# Designing a nanobody against an HTH arsR-type domain-containing protein

The target is an HTH arsR-type domain-containing protein from Actinomycetes: MPSEPIDPDRVDRAVAGLGDRATVREWAERFAILADPSRLTLLVCIHYAEEICVSDLASAAGMSDTAVSQALRLLRVHGLVTGRRSGRVVRYRLADATVHDLIHHVRPHPGTGPHHHHEG

The starting nanobody, numbered sequentially along its chain, is: ELQLVESGGGLVQAGGSLTVSCAASGFTFRFNTMGWSRQAPGKERELVAGIYSDGEAYYADTVKGRFTISRDNAKNTLYLQMNSLKPEDTAMYYCARLGYNIDSGKVEYPYWGQGTQVTVSG

All structures and binding outcomes here are predicted by computation, and none has been measured.

## Contacts across the binding loops

The first candidate carries T28Y/Y52F/R97Q, and predicted binding is reduced relative to the parent, the best design so far. In the parent, binder T28 in CDR1 hydrogen-bonds to target E26, Y52 in CDR2 rests against target R76 and V77, and R97 in CDR3 forms a salt bridge with target E29. The candidate has no reliable bound pose, so no single swap can be blamed.

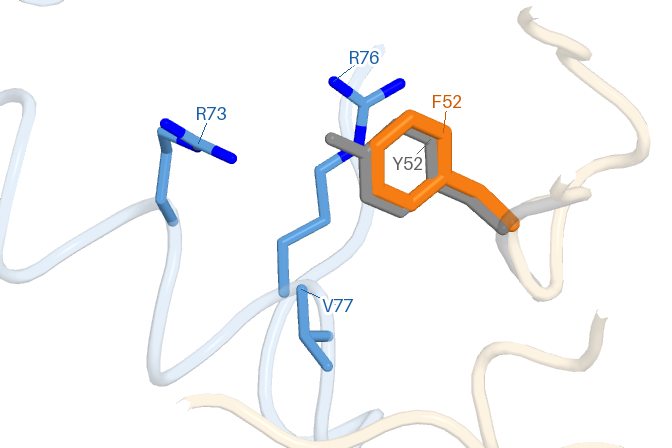
Y52F overlaid on the parent's pose near target R73, R76 and V77, with the old side chain gray, the new one orange and target residues blue. Each close-up shows one of several predicted models, with close polar atoms joined by dashes; the text goes by what most predictions agree on, which may be fewer bonds.

With F31N/D54K/Y111T, predicted binding is also reduced, and the binder's placement is uncertain. The parent's F31 lies against target R30, and its Y111 hydrogen-bonds to target E29. Binder D54 pairs with target R76, touches T82 and hydrogen-bonds to the G83 backbone. A lysine there could be repelled by R76, although the other swaps may matter too.

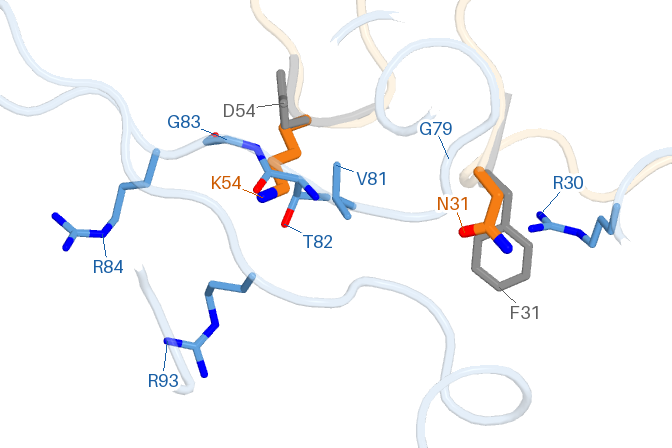
F31N/D54K overlaid on the parent's pose near target R30, T82 and G83.

F31T/Y52F/E56D gives reduced predicted binding. Binder E56 in CDR2 originally forms salt bridges with target R76 and R85, and aspartate offers the same charge with less reach. The binder also gives up a ring at 31 and a hydroxyl at 52. Without a dependable pose, the cause stays open.

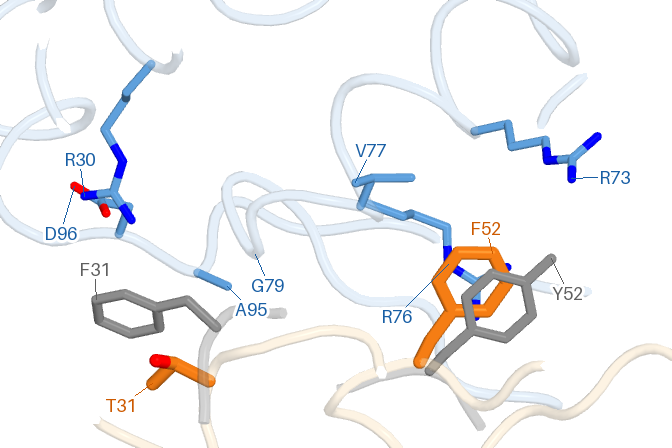
F31T/Y52F beside target R30, R73, R76 and V77.

F31S/T33A/Y52F leaves predicted binding essentially unchanged, and the parent is kept. The binder shifts, and its residue 31 exchanges contact with target R30 for a backbone hydrogen bond to G79. Binder A33 in CDR1 still touches target V77 and bonds to it backbone to backbone, F52 meets target R73 and R76, and Y100 moves from target L74 to A32. The new contacts may roughly offset the lost ones.

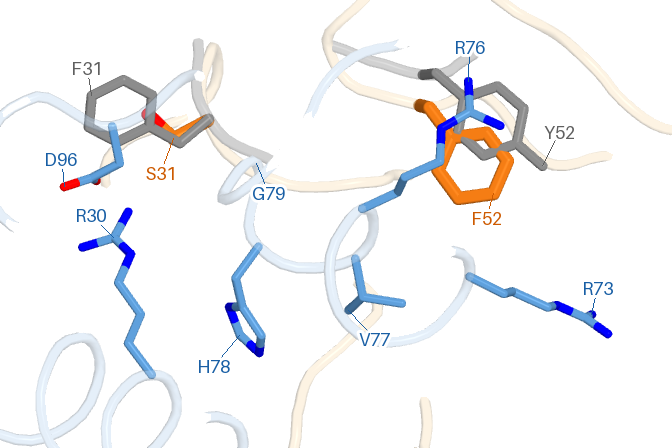
F31S/Y52F among target R30, R73, R76 and G79.

## The edges of the interface

For N32W/Y100S, predicted binding is reduced. The parent's N32 in CDR1 only grazes target E26 and V77, while its Y100 in CDR3 leans on target L74. Tryptophan may crowd the first site, or serine may leave the leucine uncovered, but no trustworthy pose emerges to distinguish these ideas.

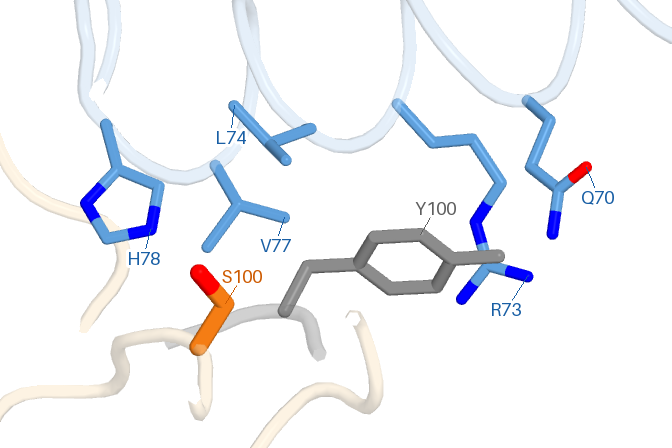
Y100S overlaid on the parent's pose near target Q70, R73, L74 and V77.

The candidate T28S/E56K/I102Y shows reduced predicted binding and cannot be placed with confidence. Binder I102 in CDR3 originally just brushes target R39 and L74. E56K puts a positive charge where glutamate paired with target R76 and R85, making repulsion a plausible contributor.

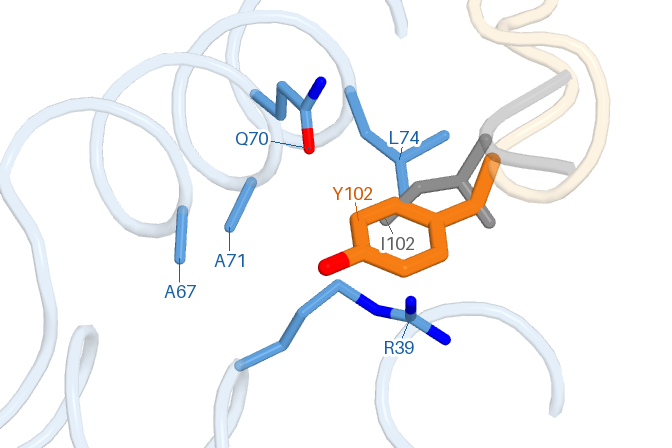
I102Y beside target R39, Q70, A71 and L74.

T28S/S53T results in reduced predicted binding. In the parent, T28 bonds to target E26 through backbone and side chain, and S53 in CDR2 sits at the fringe of target G79 and T82. Each swap keeps a hydroxyl and merely removes or adds a methyl group, yet the pose becomes unreliable. The contacts do not explain why.

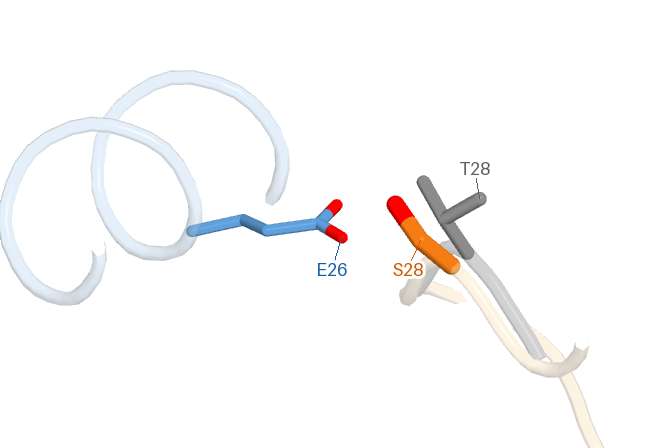
T28S overlaid on the parent's pose beside target E26.

When the swaps are F31Y/D54T, predicted binding is reduced, with no convincing bound arrangement. Tyrosine retains the ring that lay against target R30, whereas threonine lacks the charge that paired binder D54 with target R76. Losing that charge is a reasonable suspect, though it is not tested alone.

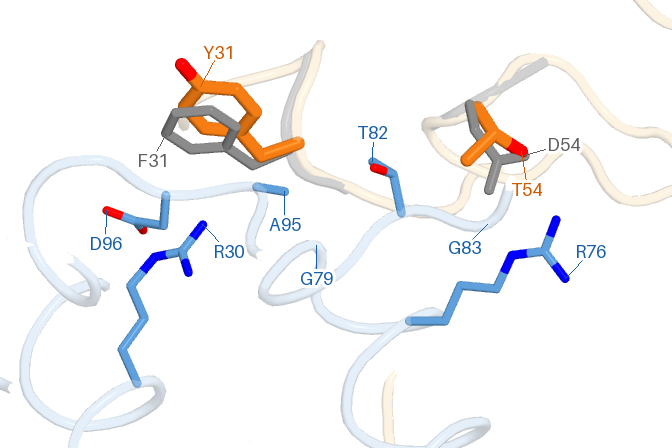
F31Y/D54T overlaid on the parent's pose near target R30, R76, T82 and G83.

With F31I/V107L, predicted binding is improved, and this candidate becomes the parent. Binder I31 makes only glancing contact with target R30, V77, H78 and G79. In CDR3, V107 hardly reached target R73, but the longer L107 settles against target R73, L74 and V77. This added nonpolar contact may explain the gain, although the swaps are not separated.

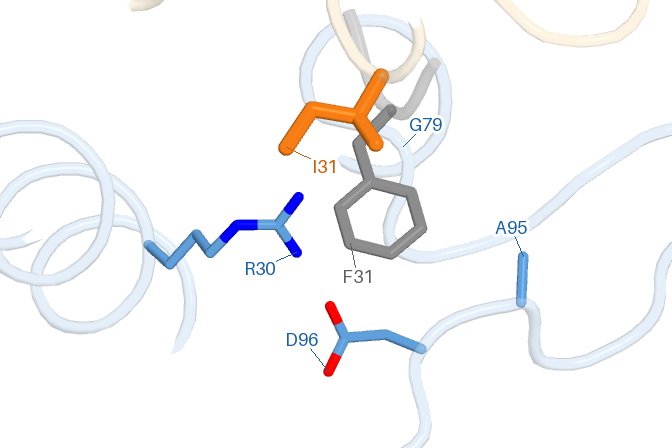
F31I beside target R30, G79, A95 and D96.

## Around the target helix from Q70 to H78

For N32R/T33A/Y58E, predicted binding is greatly improved, and all three swaps are carried forward. Binder R32 replaces a marginal contact with a salt bridge to target E29 and packing against H78. In CDR2, E58 forms a salt bridge with target R73, which tyrosine only skimmed. Binder A33 loses the threonine's side-chain hydrogen bond to target V77 but keeps the backbone bond and packing, while L107 lets go of that valine. Matching charges on separate target helices probably outweighs these losses, but the credit belongs to the set.

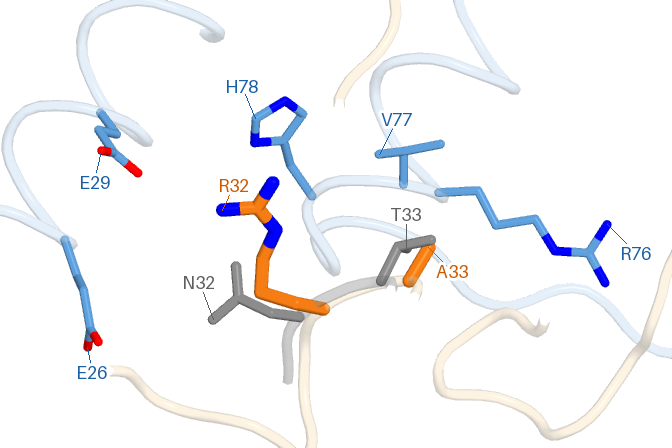
N32R/T33A among target E26, E29, V77 and H78.

S53G/I102L yields improved predicted binding and becomes the new parent. Binder S53 had a faint contact with target T82, and G53 has no persistent partner. Binder L102 stays on target L74 but loses the isoleucine's contact with Q70. Glycine might let CDR2 bend more comfortably, but the contacts themselves do not account for the gain.

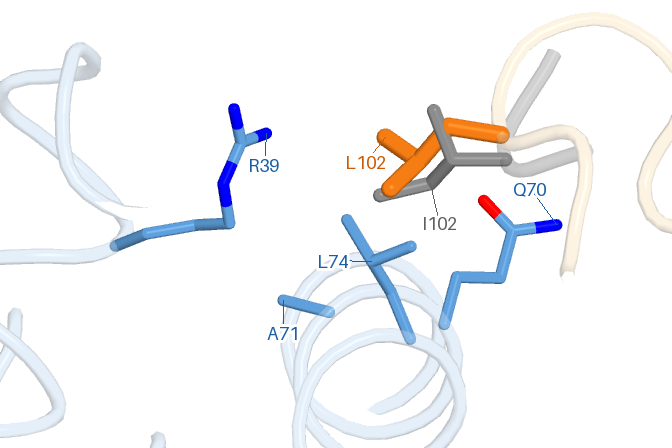
I102L beside target R39, Q70, A71 and L74.

After Y52D/Y100V, predicted binding is reduced. The parent's Y52 hydrogen-bonds to target R73 and covers R76 and V77, while its Y100 spreads over target Q70, R73, L74 and V77. The smaller V100 keeps target L74 and V77 and adds a backbone hydrogen bond to H78. Binder D52 gains a salt bridge to target R76, but D54 and E56 lose theirs to that arginine, and E58 loses target R73. The extra acid may compete with established pairs, and new contacts elsewhere, including binder R97 with target E26, apparently fail to compensate.

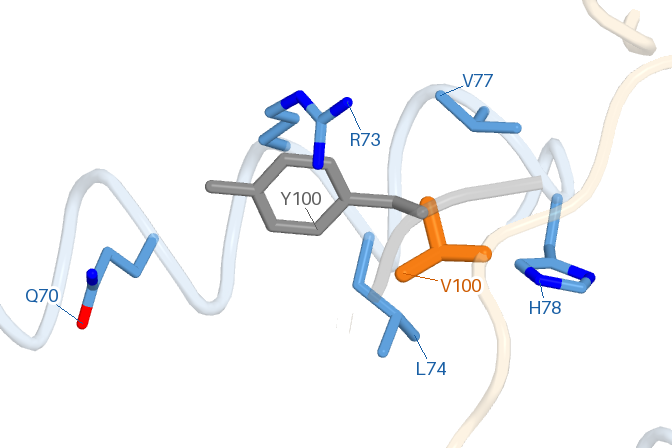
Y100V among target Q70, R73, L74, V77 and H78.

## CDR2 and the target's arginines

Y52Q/D54Q/E56W leaves predicted binding greatly reduced, and no reliable pose remains. Together these swaps remove the binder's ring over target R76 and V77 and the negative charges facing target R76 and R85. Glutamine and tryptophan can hydrogen-bond but cannot form salt bridges, so the loop probably no longer complements this basic patch.

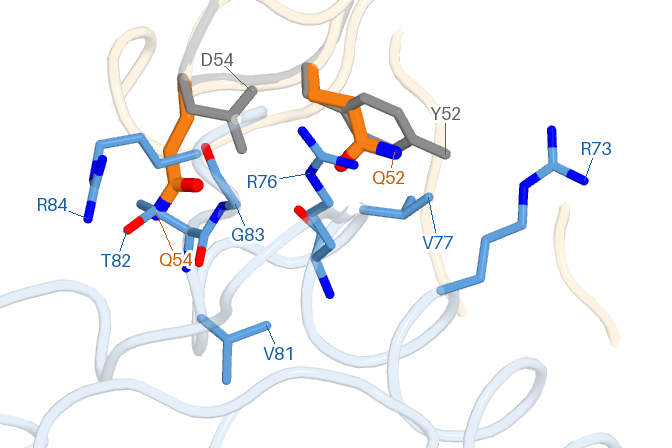
Y52Q/D54Q overlaid on the parent's pose near target R73, R76, V77 and G83.

With R32Q/E58R, predicted binding is sharply reduced. Binder Q32 preserves the arginine's hydrogen bond to the target V77 backbone but loses target E29 and H78. Binder R58 gives up the salt bridge to target R73 and sits near the similarly charged R76. The binder's Y52 and Y100 also lose target R73, with Y100 gaining target A32, I33 and H78, and L102 leaves target L74. Broken charge pairing seems to unsettle the neighboring contacts as well.

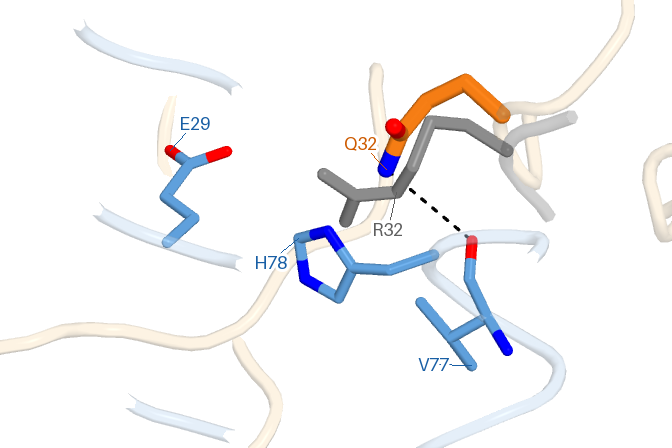
R32Q beside target E29, V77 and H78.

The candidate D54T/E58D/Y100L has greatly reduced predicted binding. Binder T54 loses the bonds to target R76 and G83 and merely grazes T82. Binder D58 has no lasting contact, suggesting that aspartate is too short to reach target R73. Binder L100 abandons the tyrosine's site for target E29, I33 and H78, while Y52 and L107 lose target R73. Any of these changes could contribute.

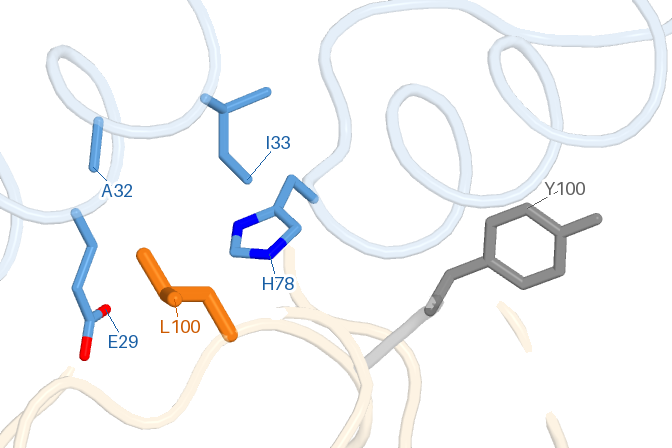
Y100L near target E29, A32, I33 and H78, with the parent overlaid on the new pose.

For G26I/D54S, predicted binding is again greatly reduced. Binder position 26 in CDR1 stays peripheral, brushing target E26 instead of A22, and neighboring F27 gains contact with target T23. Binder S54 scarcely reaches target R76 and loses the aspartate's hold on T82 and G83. That loss is the likelier cause, since every candidate replacing D54 fares worse, although removing the glycine could also strain CDR1.

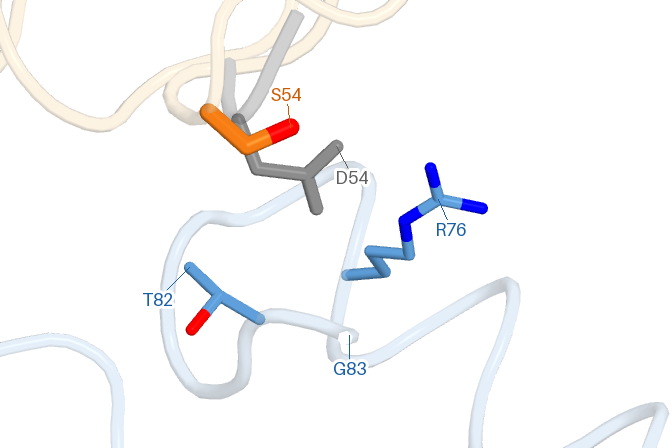
D54S beside target R76, T82 and G83.

Y52F/E56D/E58D gives reduced predicted binding. Binder D56 still pairs with target R76 and R85, and F52 still covers target R76 and V77. The losses center on target R73: binder F52 lacks the hydroxyl that bonded to it, D58 no longer engages it, and L107 slips off it. New contacts from binder Y100 to target H78 and from L102 to target A32 seem insufficient to make up the difference.

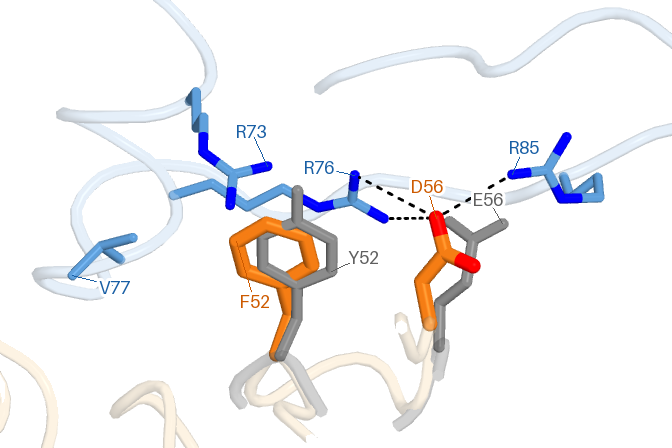
Y52F/E56D among target R73, R76, V77 and R85.

## What this target wants from a binder

The best design carries F31I/N32R/T33A/S53G/Y58E/I102L/V107L. Its predicted binding is greatly improved over the start, with moderate confidence in the modelled interface.

Its sequence is: ELQLVESGGGLVQAGGSLTVSCAASGFTFRIRAMGWSRQAPGKERELVAGIYGDGEAEYADTVKGRFTISRDNAKNTLYLQMNSLKPEDTAMYYCARLGYNLDSGKLEYPYWGQGTQVTVSG

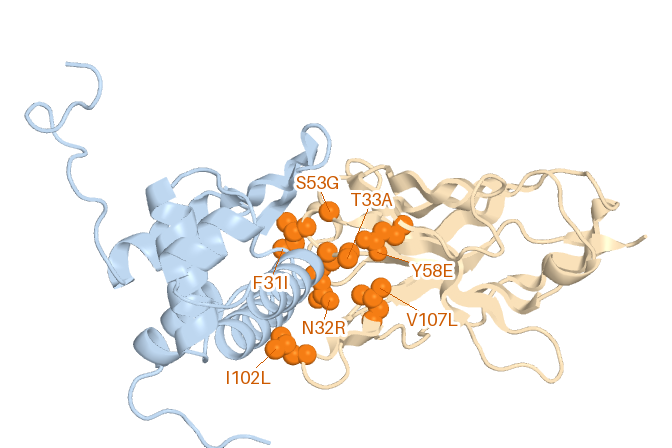
The whole final complex, with the target pale blue, the binder pale orange and side chains that differ from the start as orange spheres.

The predictions favor an acidic CDR2 facing the target's arginines. Binder D54 engages target R76 and the G83 backbone, E56 spans target R76 and R85, and E58 reaches target R73, apparently needing glutamate's full length. The target's acidic helix calls for different partners, with binder R32 and R97 pairing with target E29 and binder T28 hydrogen-bonding to target E26.

Along the target helix bearing R73, L74 and V77, the models favor tyrosines at binder 52 and 100 and leucines at 102 and 107. Alanine suffices at binder 33, whose backbone bonds to target V77. Binder I31, resting on target G79, and G53 both arrive in improved candidates, though their individual value is unknown.

The predictions disfavor neutralizing or reversing the CDR2 acids, shortening binder E58, and replacing the tyrosines at 52 and 100 with small side chains. Because every candidate combines swaps, each of these preferences is an inference from contacts and recurring patterns.